The target is a HIT domain-containing protein.

Target sequence: MNCVYCGNLEIKERAIMKNDLAFAFLTNIPITPGHTLISPLRCIKTMEELSKRELEDIMNMRTILCAGLKKLYGEEGFNFAWNEGEMAGQSVPHFHLHIVPRKEGDSGIREYEPRKFLYRPGSREKTPESELAKMAEEIKIALDENYG

Starting minibinder: NDDYDLEEEVIEYDNQKDLDTKAFIDIFLDIRPAVRKKLKEVLDKYGDDLLDFSHQVIINDDGKGRVKVYIFYIYRRR

Modelled complex:
């Protein structure tokens, strides 16, 4: 089964980076600017299915992305999140780690509203694909300056 | 009409250390068995009346690495 993340067809223009077992791209319904997703290349639904190597690759990619996002947007911190199951808000059946840049005064929803944080369908407007493509390119440039 | 209940439970980890790659991996690996244990408890209690079991993990990296695992389940009320 091909989900919207597999093959990068649906996310091509908002893709940021890829390593041996994982890839990163911008969500089209961000909580804050720079809201990024990291998924394993393998199409698996649950955190239980992740191998240790996949987890290591995802978390290494997280570190690289957070450094670049902090450089580009000046974030003071991040929320990290994932959902498993439709009731929790997993709308795409492919595991993905959310990286949500946060700074004081930002307009994004806070984690203390758990069912609304990632779950509420239709709660956020889609960001135009052309804007996402521009943001993805800016992030790629910031990552190249760090890791070159 | 069948009546259903939605339950929300939270498991909290109060991590006072910076959330580097190793710490994040350790937290992730701790969450898997905690969720598995809770699923077993809910299945033992509700059996065939359990209709859905889901979870959401939120990690706040504001210098303290606070972790919350929200567990959601729906079961048929008898």
């Amino acid at each position: 089964m091909n989900c919207v993340y597999c093959g990068n067809l649906e996310i091509k223009e908002r893709a940021i980076m890829k390593n041996d077992l994982a890839f990163a791209f911008l969500t089209n319904i961000p909580i804050t600017p720079g809201h990024t997703l990291i998924s394993p290349l393998r199409c698996i639904k649950t955190m239980e299915e992740l191998s240790k190597r996949e987890l290591e690759d995802i978390m290494n990619m997280r570190t690289i992305l957070c450094a670049g996002l902090k450089k580009l947007y000046g974030e003071e911190g991040f929320n990290f999140a994932w959902n498993e199951g439709e009731m929790a808000g997993q709308s795409v059946p492919h595991f993905h780690l959310h990286i949500v840049p946060r700074k004081e005064g930002d307009s994004g929803i806070r984690e203390y509203e758990p069912r609304k944080f990632l779950y509420r369908p239709g709660s956020r407007e889609k960001t135009p694909e052309s804007e996402l493509a521009k943001m993805a390119e800016e992030i790629k440039i910031a990552l190249d300056e760090n890791y070159g | 009409n069948d009546d259903y209940d939605l339950e929300e439970e939270v498991i909290e980890y109060d991590n006072q250390k910076d959330l580097d790659t190793k710490a994040f991996i350790d937290i992730f690996l701790d969450i898997r068995p905690a969720v598995r244990k809770k699923l077993k408890e809910v299945l033992d209690k509700y059996g065939d009346d359990l209709l859905d079991f889901s979870h959401q993990v939120i990690i706040n990296d504001d210098g303290k690495g606070r972790v919350k695992v929200y567990i959601f389940y729906i079961y048929r009320r008898r």

All structures and outcomes here are computed rather than measured, with each swap's effect inferred from a predicted complex.

## Round 1

What does Leu29Met do in the binder's helix?

Predicted binding is essentially unchanged. Leucine rests against the target's Leu55, while methionine only grazes it, suggesting that this contact matters little. The starting design remains the incumbent.

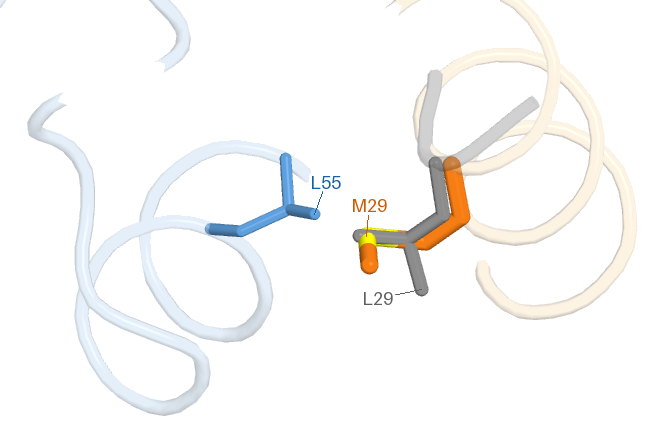
Leu29Met beside the target's Leu55, with the old side chain gray, the new one orange and target residues blue. Dashes in these pictures mark polar contacts in a single prediction; some don't hold up in repeat predictions, and the text doesn't count them.

## Round 2

How does Leu19Ala/Phe72Tyr, in a binder loop and the third strand, fare?

The pair is computed to be unfavorable. Ala19 keeps the backbone hydrogen bond to the target's Arg62 but loses leucine's contact with Phe80. Tyr72 trades the target's Met87 for Pro114, still touching Ala88 and Arg115. Either swap could be responsible.

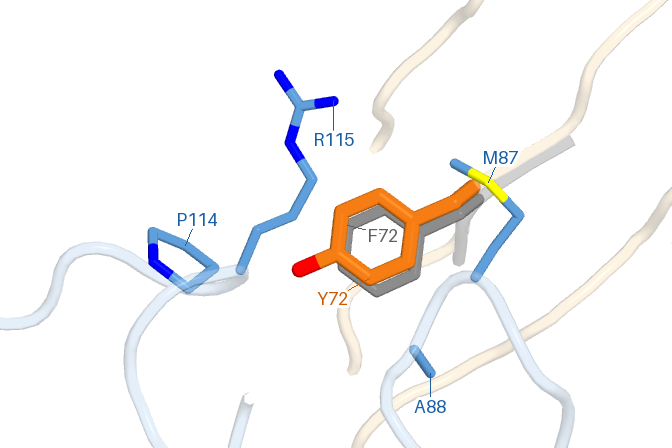
Phe72Tyr with the target's Met87, Ala88, Pro114 and Arg115.

## Round 3

What follows from Phe24Trp/Arg36Leu, both in the helix?

A large predicted loss follows. Phe24 lies among the target's Met59, Arg62, Phe80 and Trp82, and the bulkier tryptophan loses Trp82. Uncharged Leu36 cannot keep arginine's salt bridge to the target's Glu48. The binder's Val35 and His55 also leave Met47, so the disturbance spreads, though neither swap is isolated.

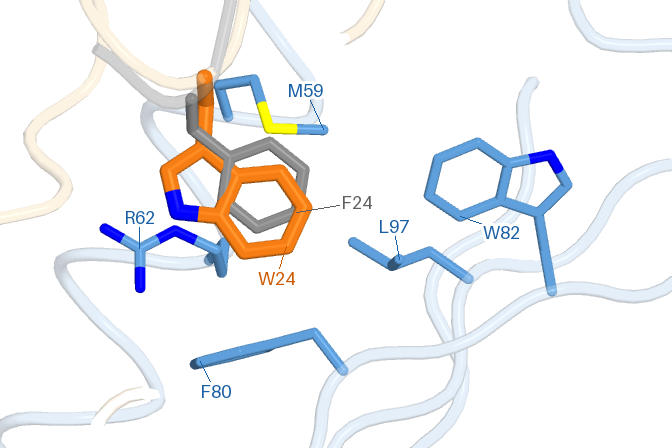
Phe24Trp amid the target's Met59, Arg62, Phe80 and Trp82.

## Round 4

How does Val57Leu affect the binder's second strand?

It is expected to reduce affinity. Both residues touch the target's Trp82 and pair with its backbone. Although new hydrogen bonds form nearby, the binder's Ile31 and Ile59 lose Trp82, and Leu19 loses Phe80. The longer side chain may crowd this hydrophobic cluster.

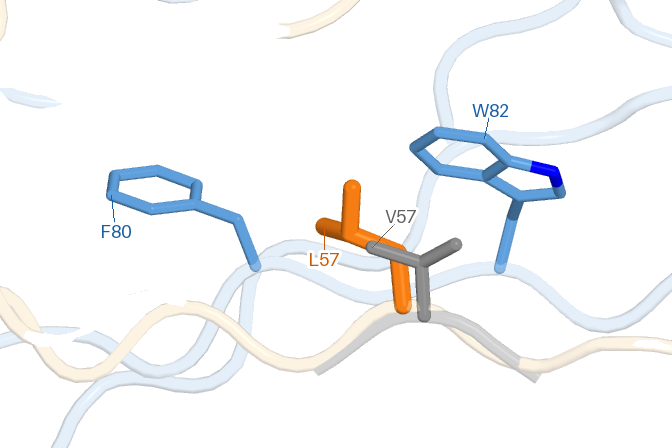
Val57Leu next to the target's Phe80 and Trp82.

## Round 5

What happens with Leu19Glu in the loop?

This swap is predicted to diminish binding. Glutamate makes no lasting target contact, giving up both Phe80 and the backbone bond to Arg62. A charged side chain is probably a poor partner for that aromatic ring.

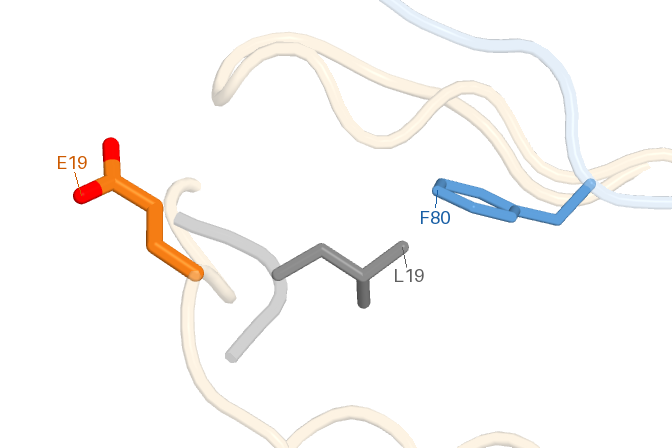
Leu19Glu near the target's Phe80.

## Round 6

Does Lys68Arg/Phe72Met in the third strand make a difference?

The pair is computed to be neutral, so the incumbent stays. Arg68, like lysine, just brushes the target's Tyr112. Met72 preserves phenylalanine's contacts with the target's Met87, Ala88 and Arg115, suggesting that a ring is optional here. The binder's Leu19 also slips off Phe80, without evident cost.

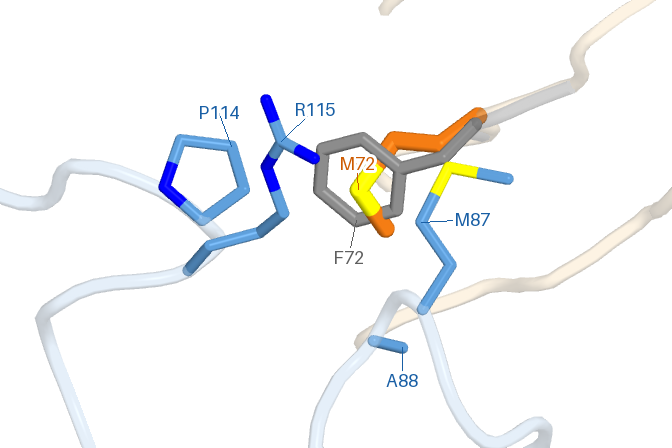
Phe72Met with the target's Met87, Ala88, Pro114 and Arg115.

## Round 7

What comes of Leu19Val?

The result is a predicted loss. Valine keeps the backbone bond to the target's Arg62 but no longer reaches Phe80. Leucine's nonpolar length may matter, although round 6 shows that losing this contact is not always costly.

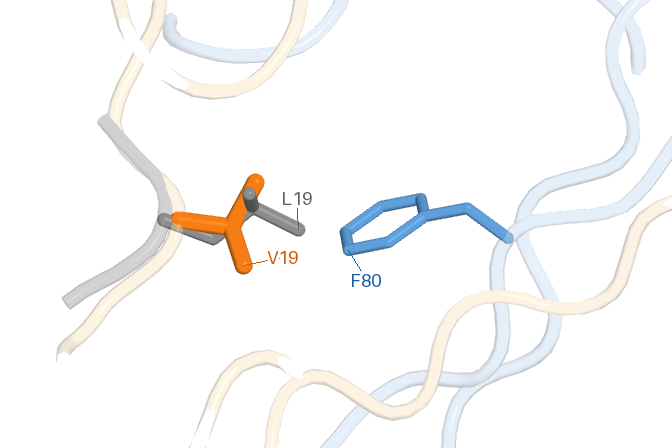
Leu19Val near the target's Phe80.

## Round 8

And if the edit is Leu19Val/Tyr70Phe?

This combination is expected to reduce affinity. Val19 again misses the target's Phe80. In the third strand, Phe70 keeps tyrosine's contact with the target's Pro114 and adds Tyr112, but this does not rescue a design carrying a swap already unfavorable alone.

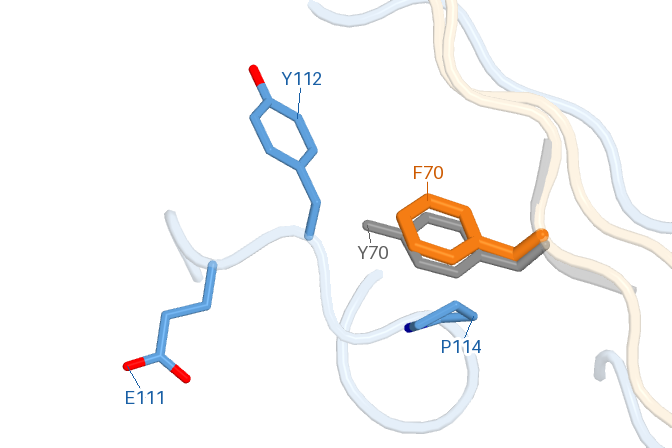
Tyr70Phe beside the target's Glu111, Tyr112 and Pro114.

## Round 9

What does Ile58Val/Ile59Val do to the second strand?

Expected affinity stays about level, and neither swap is kept. Val58 still meets the target's Phe117. Val59 loses Trp82 but retains both side-chain contact and backbone pairing with the target's Phe80. Smaller branched residues, which suit strands, appear sufficient here.

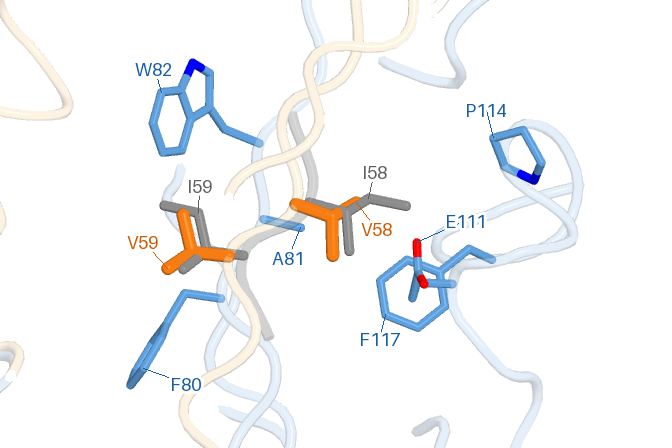
Ile58Val/Ile59Val with the target's Phe80, Trp82 and Phe117.

## Round 10

How does Lys68Leu fare in the third strand?

It is computed to be neutral. Leucine settles against the target's Tyr112, which lysine only skimmed, and the binder's Tyr70 gains a hydrogen bond to that residue's backbone. The added contacts bring no predicted benefit, so the starting design is still the incumbent.

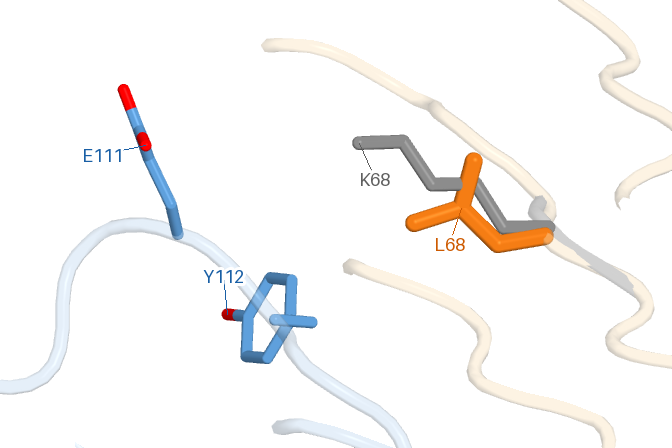
Lys68Leu beside the target's Glu111 and Tyr112.

## Round 11

What is the effect of Phe24Arg/Phe28Tyr in the helix?

The pair is predicted to diminish binding sharply. The two phenylalanines cover a largely hydrophobic target surface, including Met47, Leu55, Met59, Phe80 and Trp82. After the swaps, the binder cannot be placed reliably, so new contacts are unknown. Burying a charge and a hydroxyl there is plausibly costly, but their shares cannot be separated.

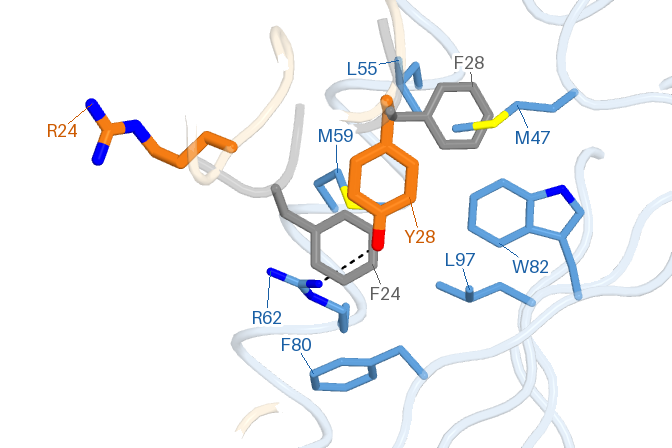
Phe24Arg/Phe28Tyr with the target's Met47, Leu55, Met59, Phe80 and Trp82.

## Round 12

What does Asp52Lys/Ile74Leu, in the second and third strands, bring?

It brings a predicted gain and becomes the incumbent. Both positions still touch the target's Met87, while Lys52 adds a salt bridge to Glu86, which aspartate would tend to repel. The binder's Ser54 also gains a hydrogen bond to the Met87 backbone. Charge pairing is a plausible explanation, though Leu74 may contribute.

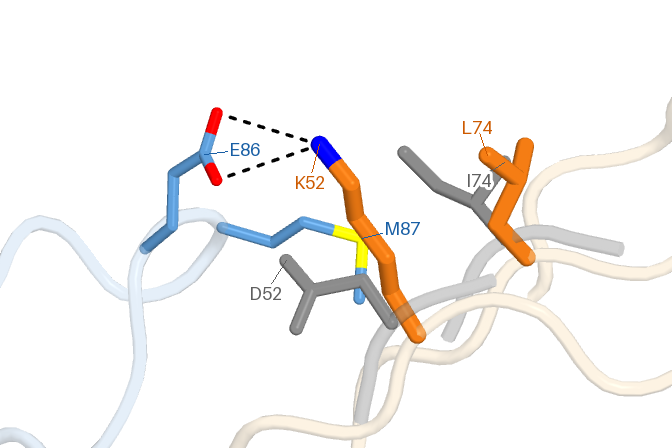
Asp52Lys/Ile74Leu beside the target's Glu86 and Met87.

## Round 13

How does His55Phe/Asn60Ile in the second strand compare with that incumbent?

It is computed to be favorable, and both swaps are carried forward. Phe55 keeps histidine's contacts with the target's Met47 and Glu84, including backbone pairing with Glu84. Ile60, like asparagine, only skims the target around Phe78 and Asn79. The contacts leave the gain unexplained, though a less polar ring may suit Met47, and isoleucine may steady the strand.

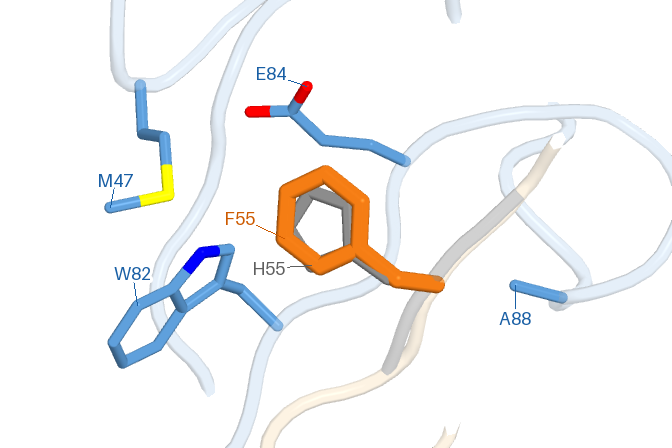
His55Phe among the target's Met47, Trp82, Glu84 and Ala88.

## Round 14

What does Asp20Thr do in the loop?

Predicted binding hardly moves, so the swap is dropped. Both residues merely brush the target's Arg62. Elsewhere, the binder's Leu19 regains Phe80, a contact that comes and goes, while its Arg32 loses a salt bridge to Glu48.

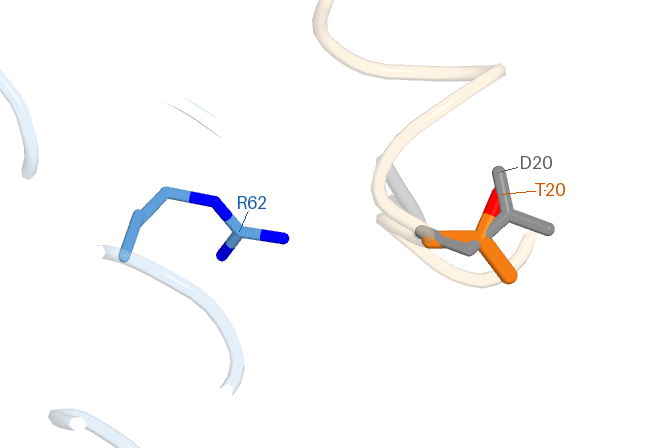
Asp20Thr near the target's Arg62.

## Round 15

What about Leu29Tyr in the helix?

Expected affinity is much the same, and the incumbent stands. Tyrosine leans on the target's Leu55 as leucine does, while the binder's Phe28 loses Met59 and Phe95. With methionine also tolerated, position 29 appears permissive.

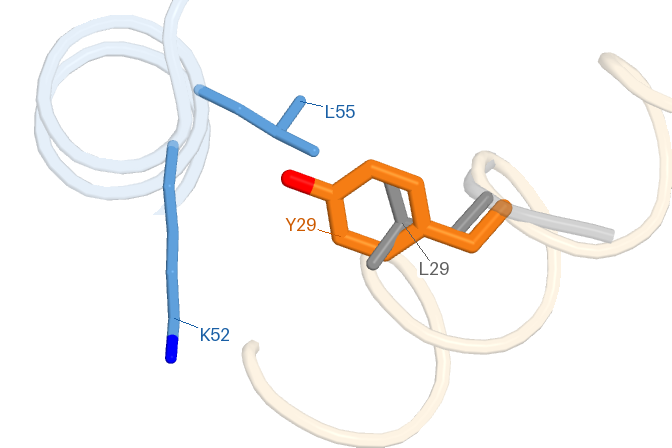
Leu29Tyr beside the target's Lys52 and Leu55.

## Round 16

How does Asp30Lys in the helix fare?

It is predicted to boost binding greatly and becomes the incumbent. Neither residue holds a steady target contact. Elsewhere, the binder's Tyr4, Leu19 and Thr21 gain contacts with the target's Arg115, Phe80 and Asn60, respectively, while other interactions, including the Arg32 salt bridge, disappear. These shifts do not clearly explain the gain. The charge reversal may stabilize the acidic binder or improve long-range electrostatics.

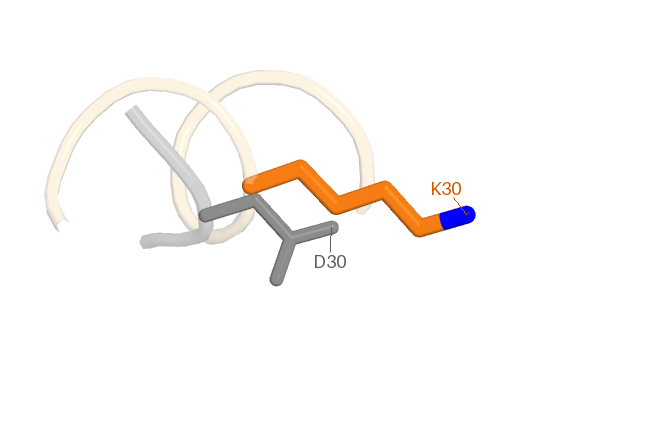
Asp30Lys, with no target residue close enough to be drawn.

## What the predictions favor

The best design carries Asp30Lys/Asp52Lys/His55Phe/Asn60Ile/Ile74Leu. Its interface is confidently modelled, with a large predicted gain over the start.

Final sequence: NDDYDLEEEVIEYDNQKDLDTKAFIDIFLKIRPAVRKKLKEVLDKYGDDLLKFSFQVIIIDDGKGRVKVYIFYLYRRR

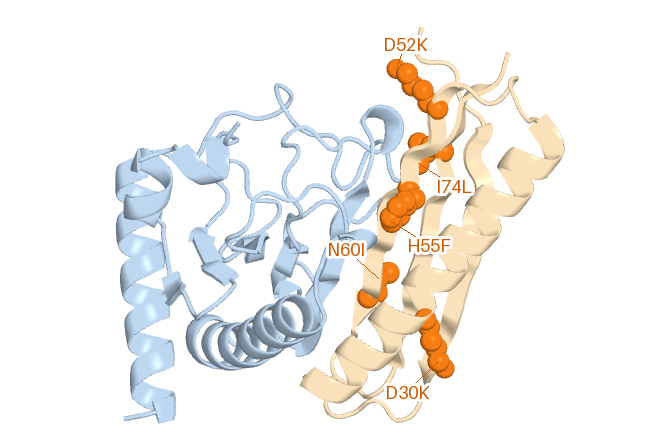
The final complex, with the target pale blue, the binder pale orange and the changed side chains as orange spheres.

The predictions favor a binder whose second strand pairs with the target's backbone at Phe78, Phe80, Trp82 and Glu84, while its helix covers the hydrophobic surface around Met47, Leu55 and Met59. On the binder, that means phenylalanines at 24 and 28, a compact valine at 57, leucine at 19 and small branched residues at 58 and 59. Phe55, Ile60 and Leu74 are favored too, though only as parts of pairs.

Positive charges appear to suit the edges, with the binder's Arg36 facing the target's Glu48 and its Lys52 facing Glu86. Lysine is strongly favored over aspartate at 30, despite lying outside the interface. Binder positions 20, 29, 68 and 72 allow some variation.

The predictions argue against shortening Leu19 or making it acidic, and against lengthening Val57. They also warn, from paired swaps only, against extra bulk or polarity at 24 and 28 and against removing the charge at 36.